The site on this PEGA domain-containing protein posed a problem of mixed chemistry. Its strands set aliphatic side chains among charged and amide groups, while its glycine-rich loops offered mostly bare backbone. A binder had to cover the greasy patches without leaving the polar groups beside them short of hydrogen bonds.

The target sequence: MKTRTLSLLALLALAACTYPTTTVRTVDTRPQLAFANASPTAVLLVNGVSMGPVSSFDGKNRTLQLDRGTHKVEVQDGGRLVFSQSVYLGDDMTKTITLPN

The starting antibody Fv: VH: EVQLLESGGGLVRPGGSLRLSCAASEFTFSDYAMVWVRQAPGKGLEWVSAILDDSEYGYYADSVKSRFTISRDNSKNTLYLQMNSLRAEDTAVYYCARSIPNRLYTFDLWGRGTLVTVSS VL: QSVLTQPPSVSAAPGQKVAVSCSGSSSNIGVGLVSWYQQLPGTAPKLLIYDNNKRASGIPDRFSGSKSGTSATLGITGLQTGDEADYYCGTDDRITVSGVFGGGTRLTVL

A model of the two together, with the target as the first chain:
């Protein structure tokens, strides 16, 4: 009786040690934002936060990753408002905004 | 005639809070970016904060970031400035102003101002 | 410590002319649009000049503006005693993404 109990506990311990571990990799599905036709002096704001020069987010060298949802995208150049729209971004989306001349 | 009228100024202790209001009349408020500019007694103009016509998001001078919140209610033609954690250096006349279209930093209409005094 | 530098005061006789300077940097005046404001004693500022050199509505043509490099100038000719006021230049700064003003210039007409 005692030896059977010890064997059962040992089997449970071995089973726990051999449990397959599943590694789950979360794929980052957050949308990407890029801009075309950007002036070198234009600045980007997203939701009121300055992101620096808009020309740096050209889609080739760099994109801006944002959470899923609607964002207020604003571009200023020399105190002029060049672009101002609420933009919806969905998961797995890469959106390129062509700025007006 | 088009007008901006500020209210809500007064005397407050350091660390206190105030909410300023600016009532707009005789123009389509929702078409314009709006701004707060302040002037300490005997000093020059200081840009404080701005908000676009249909945005929830404000722009702020570094001196007031995280302490002040600009907002607007287009249905009431009213601009607001919530001022928290007030300091003596925030003592000023606060002007409400309107930006001209497509120019964020050019102000063609100004209110008469409201005085905020932060003192012990 | 205003971002834009203006002389503290200027003066001239009635009928004369003055220039008010405004000095900034490549991040503000160098790329931004300059505006000028008049503040009469005890009043709110009033827009005089916008877009560097355009007069606001109702501003007489003896007021003029110009910009060169990182500097701007307000010109006033035919001075009148009613021109005694503080004058401010303003623009934006693309690094701080904020409005900026000069420290103001007091004009005295003697």
């Amino acid at each position: 009786m005692k030896t059977r109990t010890l064997s059962l506990l040992a089997l449970l311990a071995l089973a726990a040690c051999t449990y397959p571990t599943t590694t789950v990799r979360t794929v980052d599905t957050r949308p990407q934002l890029a801009f075309a036709n950007a002036s070198p002096t234009a600045v980007l704001l997203v939701n009121g936060v300055s992101m620096g020069p808009v020309s740096s987010f050209d889609g080739k060298n760099r994109t801006l990753q944002l959470d899923r949802g609607t964002h207020k995208v604003e571009v200023q150049d020399g105190g002029r408002l060049v672009f101002s729209q609420s933009v919806y971004l969905g998961d797995d989306m890469t959106k390129t905004i062509t700025l007006p001349n | 005639e088009v007008q901006l009228l500020e209210s809500g100024g007064g005397l407050v202790r350091p660390g206190g809070s105030l909410r300023l209001s600016c009532a707009a009349s005789e123009f389509t408020f929702s078409d314009y970016a709006m701004v707060w500019v302040r002037q300490a007694p005997g000093k020059g103009l200081e840009w404080v904060s701005a908000i676009l016509d249909d945005s929830e998001y404000g722009y702020y001078a570094d001196s007031v970031k995280s302490r002040f919140t600009i907002s607007r209610d287009n249905s009431k033609n009213t601009l607001y400035l919530q001022m928290n954690s007030l300091r003596a250096e925030d003592t000023a006349v606060y002007y409400c102003a309107r930006s001209i279209p497509n120019r964020l930093y050019t102000f063609d209409l100004w209110g008469r101002g409201t005085l905020v005094t932060v003192s012990s | 410590q205003s971002v834009l530098t203006q002389p503290p005061s200027v003066s001239a006789a009635p009928g004369q002319k003055v220039a008010v300077s405004c000095s900034g940097s490549s991040s503000n005046i160098g790329v931004g649009l300059v505006s000028w404001y008049q503040q009469l004693p005890g009043t709110a500022p009033k827009l005089l000049i916008y877009d560097n050199n355009k007069r606001a509505s109702g501003i007489p043509d003896r007021f003029s503006g110009s910009k060169s490099g990182t500097s701007a100038t307000l010109g006033i000719t035919g001075l009148q005693t009613g021109d005694e006021a503080d004058y401010y230049c303003g623009t934006d700064d693309r690094i701080t993404v904020s409005g900026v003003f000069g420290g103001g210039t007091r004009l005295t007409v003697l």

All structures here were computed rather than measured, so every effect on binding is a prediction too. Numbering runs sequentially along each chain; antibody residues carry VH or VL, and the rest belong to the target.

At the outset, CDR-H2 lay against the strands around L45 and E74, CDR-H3 met the stretch from Q76 to L81, and the light chain reached T41, L45 and the turn at G78 and G79. Each candidate was made from the running best and compared with it.

## Candidate 1: VH G58Y

VH G58Y ranked far worse than the starting design. The CDR-H2 glycine had only grazed G48, and the tyrosine variant could not be placed reliably on the target. The loop may have lacked room for a ring, or needed glycine's backbone freedom.

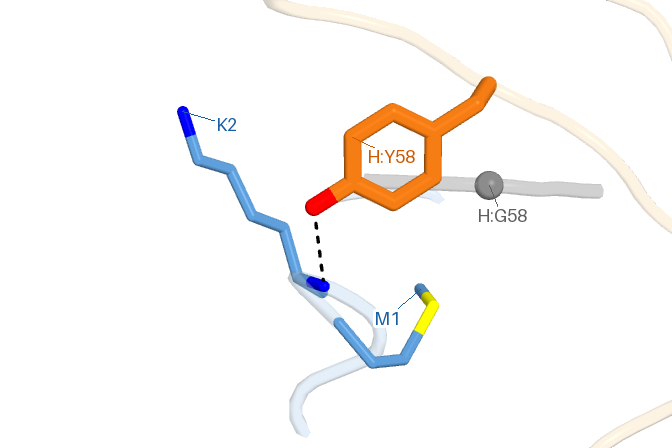
VH G58Y is shown with target M1 and K2, with the old side chain in gray, the new one in orange and target residues in blue. Each close-up shows one of several predicted models, with close polar atoms joined by dashes; only those that persist from model to model count as bonds in the text.

## Candidate 2: VH L104N

The swap VH L104N was predicted to impair binding severely. This CDR-H3 leucine had rested against Q76 and L81 while its backbone hydrogen-bonded to that of G79. Asparagine gave no trustworthy complex, plausibly because a small polar amide made a poor partner for L81.

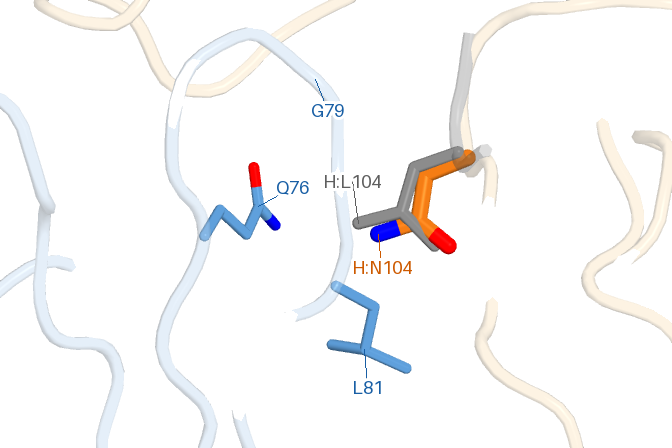
VH L104N is overlaid on the earlier pose, beside target Q76, G79 and L81.

## Candidate 3: VL G99A

With VL G99A, the Fv was much less likely to bind, by the model. This CDR-L3 glycine had no persistent target contact, so contacts did not explain why the docking became uncertain. An effect on the loop's own shape was possible.

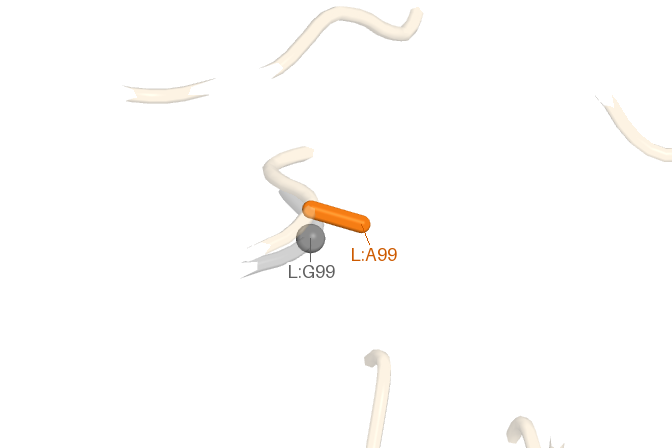
VL G99A is shown with no target residue near enough to draw.

## Candidate 4: VH L52H

VH L52H was predicted to destabilize the complex greatly. The leucine had lain across E74 and L81, and no convincing arrangement emerged with histidine. A flat, polar ring may have fitted that spot less well than an aliphatic branch.

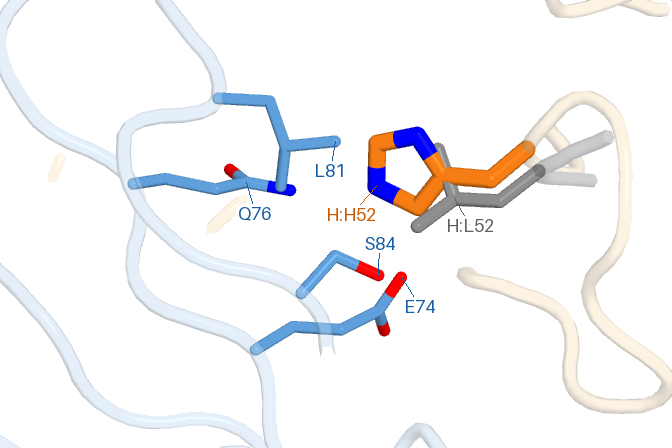
VH L52H appears among target E74, Q76, L81 and S84.

## Candidate 5: VH D54E

VH D54E ranked better and became the running best. Both acids merely brushed K72 from CDR-H2, and elsewhere VH Y59 lost its hydrogen bond to Q76. The longer side chain might have positioned its charge more favorably near the lysine, but the contacts offered no clear reason for the gain.

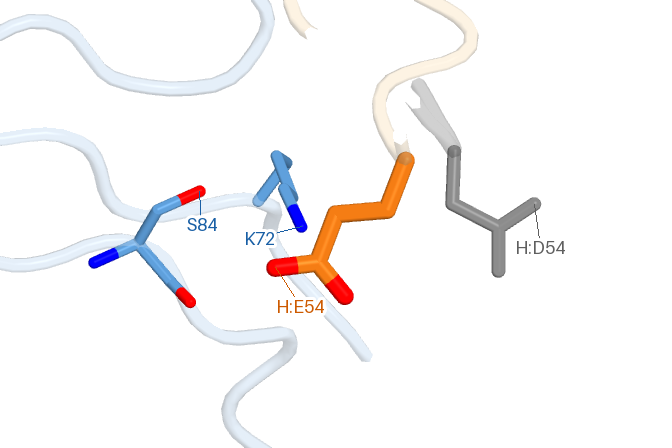
VH D54E is drawn with target K72 and S84.

## Candidate 6: VH L52Q

On that new background, VH L52Q was predicted to diminish binding sharply. Leucine's packing against E74 and L81 gave way to an unresolved binding mode. Together with the histidine result, this suggested that the interface, as it then stood, relied on a nonpolar contact here.

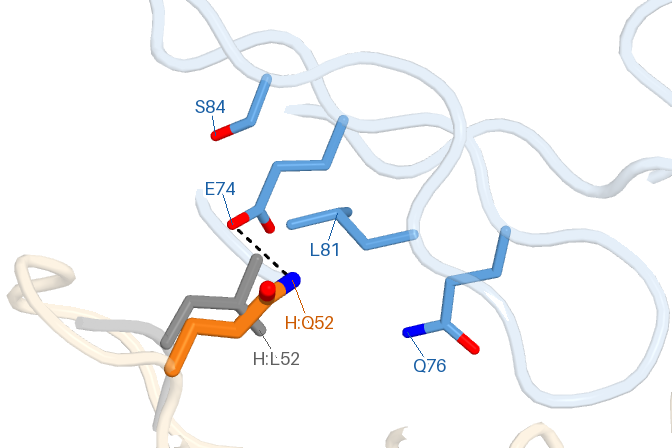
VH L52Q is shown alongside target E74, Q76, L81 and S84.

## Candidate 7: VL V31I

The candidate carrying VL V31I ranked far worse. The CDR-L1 valine had sat against T41, and with isoleucine the model found no dependable fit. Only one carbon was added, which hinted at tight space beside that target loop.

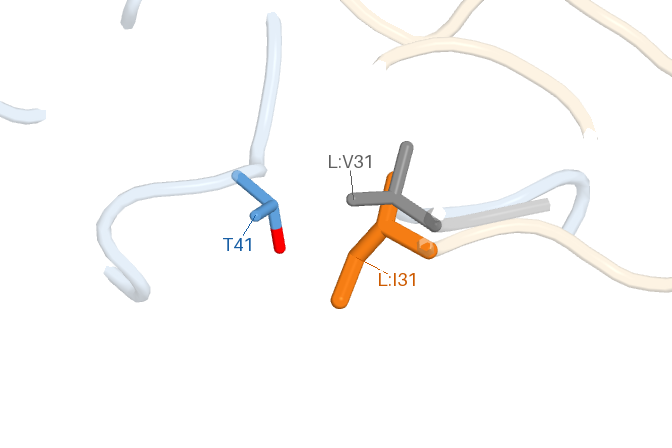
VL V31I is superimposed on the earlier pose, next to target T41.

## Candidate 8: VH N102T + VL V31L

Together, VH N102T + VL V31L were predicted to impair binding heavily. VH N102 had shared a backbone hydrogen bond with L81, and VL V31 had touched T41; the variant's contacts were too uncertain to read. Enlarging the valine again could have been enough, but the two effects were not separated.

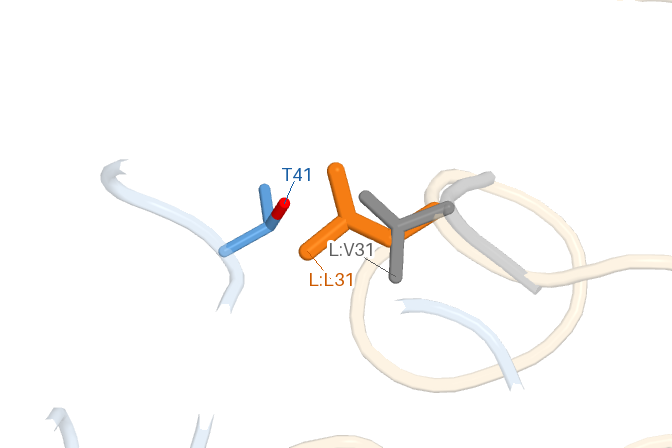
VL V31L is laid onto the earlier pose near target T41.

## Candidate 9: VH S55R

By the model, VH S55R made binding far less likely. The CDR-H2 serine had hydrogen-bonded to E74, and the arginine variant had no settled position. Although arginine can pair with glutamate, it was probably too long to replace that short contact, and nearby K72 may have repelled it.

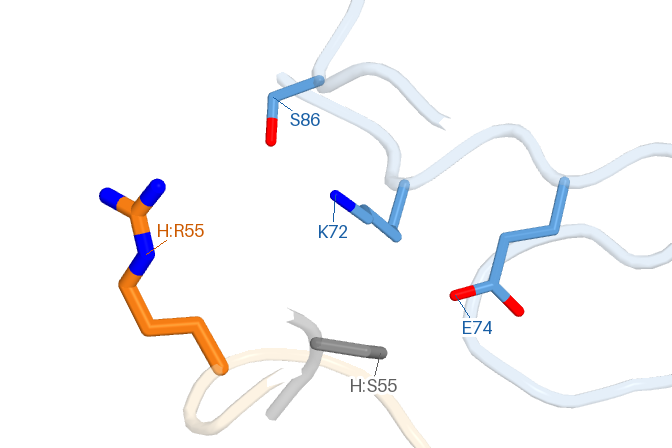
VH S55R is placed on the earlier pose with target K72, E74 and S86.

## Candidate 10: VH R103Y + VL D92W

VH R103Y + VL D92W was predicted to boost binding strongly, and both swaps were carried forward. In CDR-H3, the arginine had pressed against R80, like charge against like. Tyrosine kept the packing and added a hydrogen bond to R80, presumably also relieving repulsion.

In CDR-L3, the aspartate had hydrogen-bonded to the G79 backbone. Tryptophan instead spread over V43, Q76, D77, G78 and G79 and hydrogen-bonded to Q76; glycines leave the backbone open to a broad, flat ring. Elsewhere, VH Y59 picked up a hydrogen bond to E74, and VL R94 settled against V43. Neither swap was tested alone, so the credit belonged to the pair.

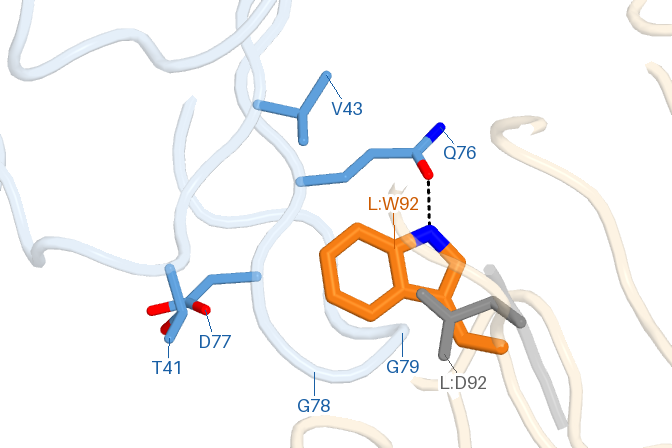
VL D92W is shown with target T41, V43, Q76, D77, G78 and G79.

## Candidate 11: VH L52Q

Tried on this running best, VH L52Q ranked about the same and was not kept. Glutamine preserved the contact with L81 and traded packing on E74 for a hydrogen bond, while VH Y103 lost its bond to R80. Since candidate 6, only the aromatic pair had changed, so it seemed to have made the interface less dependent on this leucine.

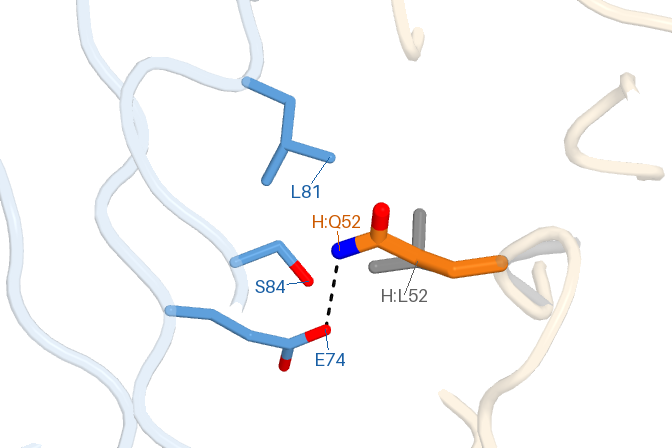
VH L52Q appears beside target E74, L81 and S84.

## Candidate 12: VH L52Q + VL R94S

VH L52Q + VL R94S left predicted binding essentially unchanged, and the running best stood. The glutamine again bonded to E74 and leaned on L81. VL R94 had hydrogen-bonded to the P40 backbone and lain along T41 and V43, whereas serine only skimmed V43. Those arginine contacts therefore looked dispensable, at least in this combination.

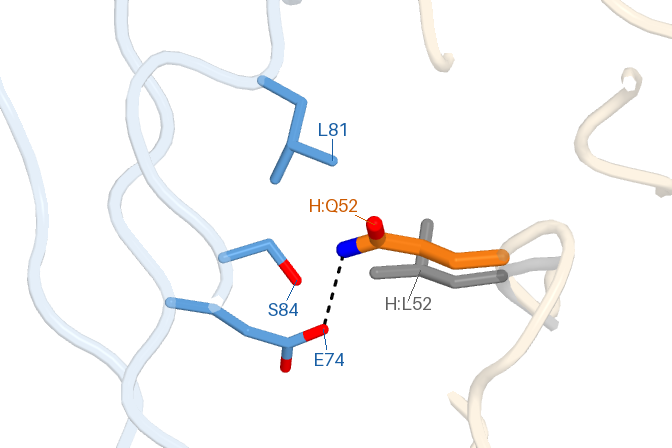
VH L52Q is drawn near target E74, L81 and S84.

## Candidate 13: VH N102G

VH N102G made no real difference to the ranking and was set aside. Glycine formed the same main-chain hydrogen bond with L81 as asparagine had, which suggested that the side chain contributed little.

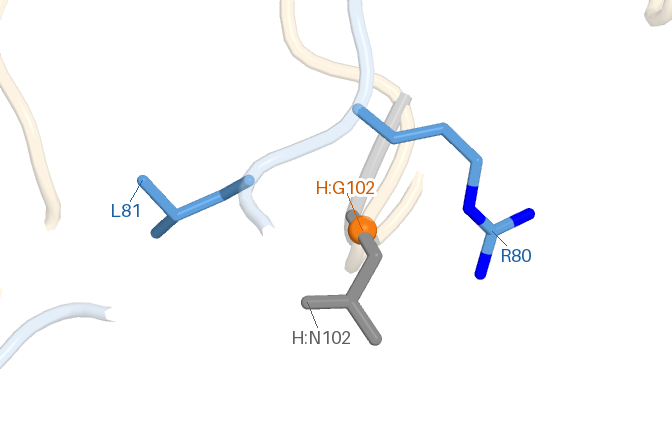
VH N102G is shown next to target R80 and L81.

## Candidate 14: VH I100L

The swap VH I100L ranked roughly level with the running best and was not adopted. Neither isomer made lasting contact with the target from this CDR-H3 position, consistent with a conservative change off the binding surface.

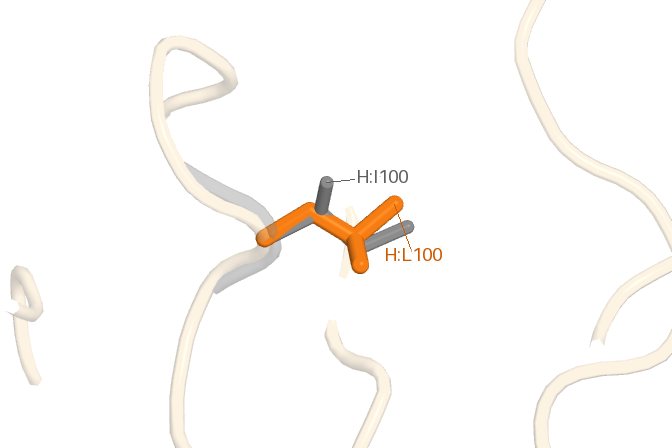
VH I100L appears with no target residue within drawing range.

## Candidate 15: VL R94M

VL R94M was predicted to destabilize the complex severely. Arginine had engaged P40, T41 and V43, while methionine yielded no credible docking. Lost contacts alone could not explain this, since serine had been tolerated in candidate 12. Perhaps a long nonpolar side chain disturbed the loop where polar ones did not.

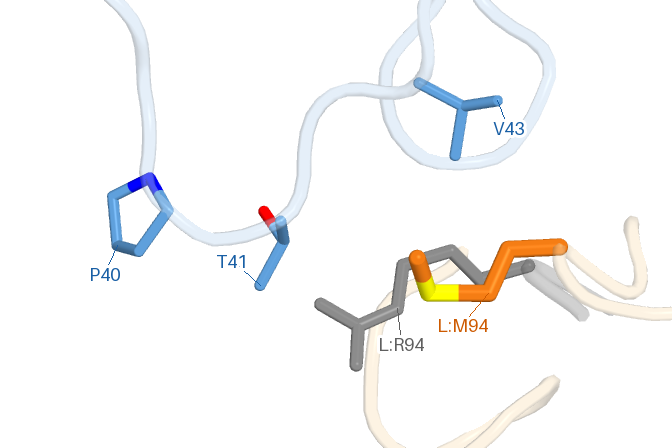
VL R94M is shown with target P40, T41 and V43.

## Candidate 16: VH L104H + VL V97H

With VH L104H + VL V97H, the design ranked far worse. The leucine had covered Q76 and L81 and the valine had met L45, but the double histidine variant could not be positioned with confidence. Polar rings probably suited these aliphatic patches poorly, echoing candidate 2, though neither swap could be blamed individually.

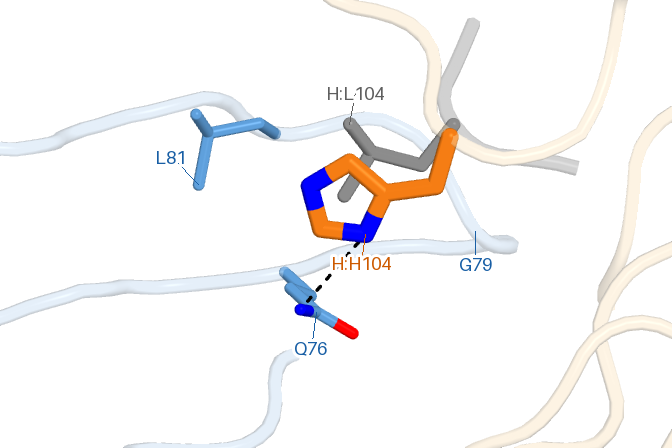
VH L104H is drawn among target Q76, G79 and L81.

## Candidate 17: VH Y59W

VH Y59W was predicted to improve binding and was retained. Tyrosine had stacked against L45 and hydrogen-bonded to E74; tryptophan kept only the L45 contact. Around it, VH L104 gained packing against R80 and VL V97 against V43, while VH Y57 left G48 and VL R94 lost its bond to P40. Broader nonpolar coverage may have outweighed the missing hydrogen bonds.

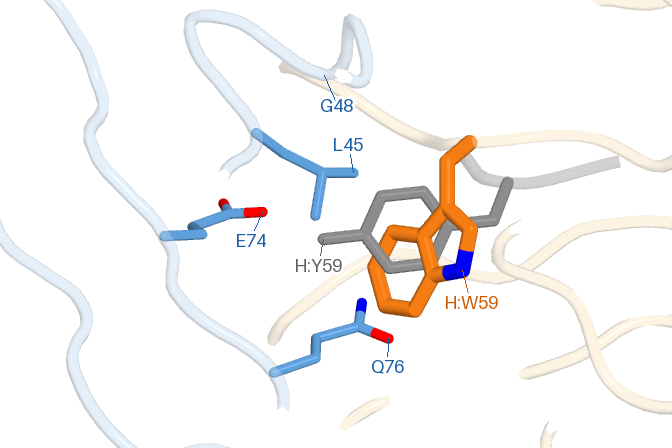
VH Y59W is shown beside target L45, G48, E74 and Q76.

## The resulting design

Candidate 17 was the overall best, combining VH D54E + VH Y59W + VH R103Y + VL D92W, and it ranked far better than the start, with a confidently modeled interface.

Its sequence: VH: EVQLLESGGGLVRPGGSLRLSCAASEFTFSDYAMVWVRQAPGKGLEWVSAILDESEYGWYADSVKSRFTISRDNSKNTLYLQMNSLRAEDTAVYYCARSIPNYLYTFDLWGRGTLVTVSS VL: QSVLTQPPSVSAAPGQKVAVSCSGSSSNIGVGLVSWYQQLPGTAPKLLIYDNNKRASGIPDRFSGSKSGTSATLGITGLQTGDEADYYCGTWDRITVSGVFGGGTRLTVL

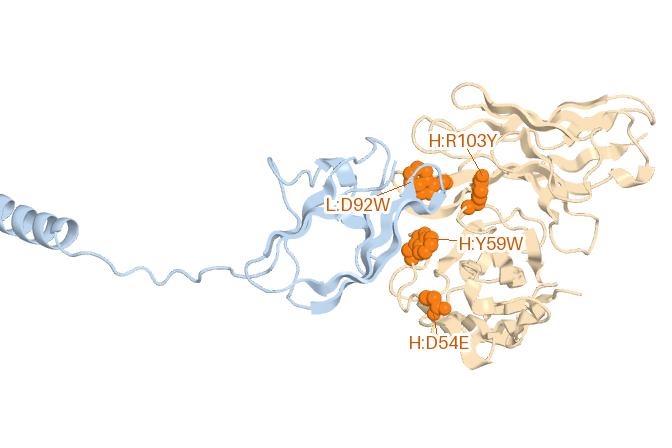
The whole final complex is shown with the target in pale blue, the binder in pale orange and the side chains that differ from the start as orange spheres.

## What the target asked of a binder

The predictions favored aromatics at the interface: tryptophan at VH 59 against L45 and, as a pair, tyrosine at VH 103 against R80 with tryptophan at VL 92 over V43 and the glycine turn. Around them, VH Y105 hydrogen-bonded to Q76, VH Y57 covered N47 and K72, and the backbones of VL L33, VH L104 and VH N102 paired with G78, G79 and L81, respectively.

They also favored leucine at VH 104, valine at VL 31, glutamate at VH 54 and small residues at VH 55, VH 58 and VL 99. Leucine was the safest choice at VH 52, where glutamine was tolerated only once the aromatic pair was present. The swaps to avoid, by the model, were added bulk at the small positions or VL 31, polar replacements for VH L104, and methionine at VL 94.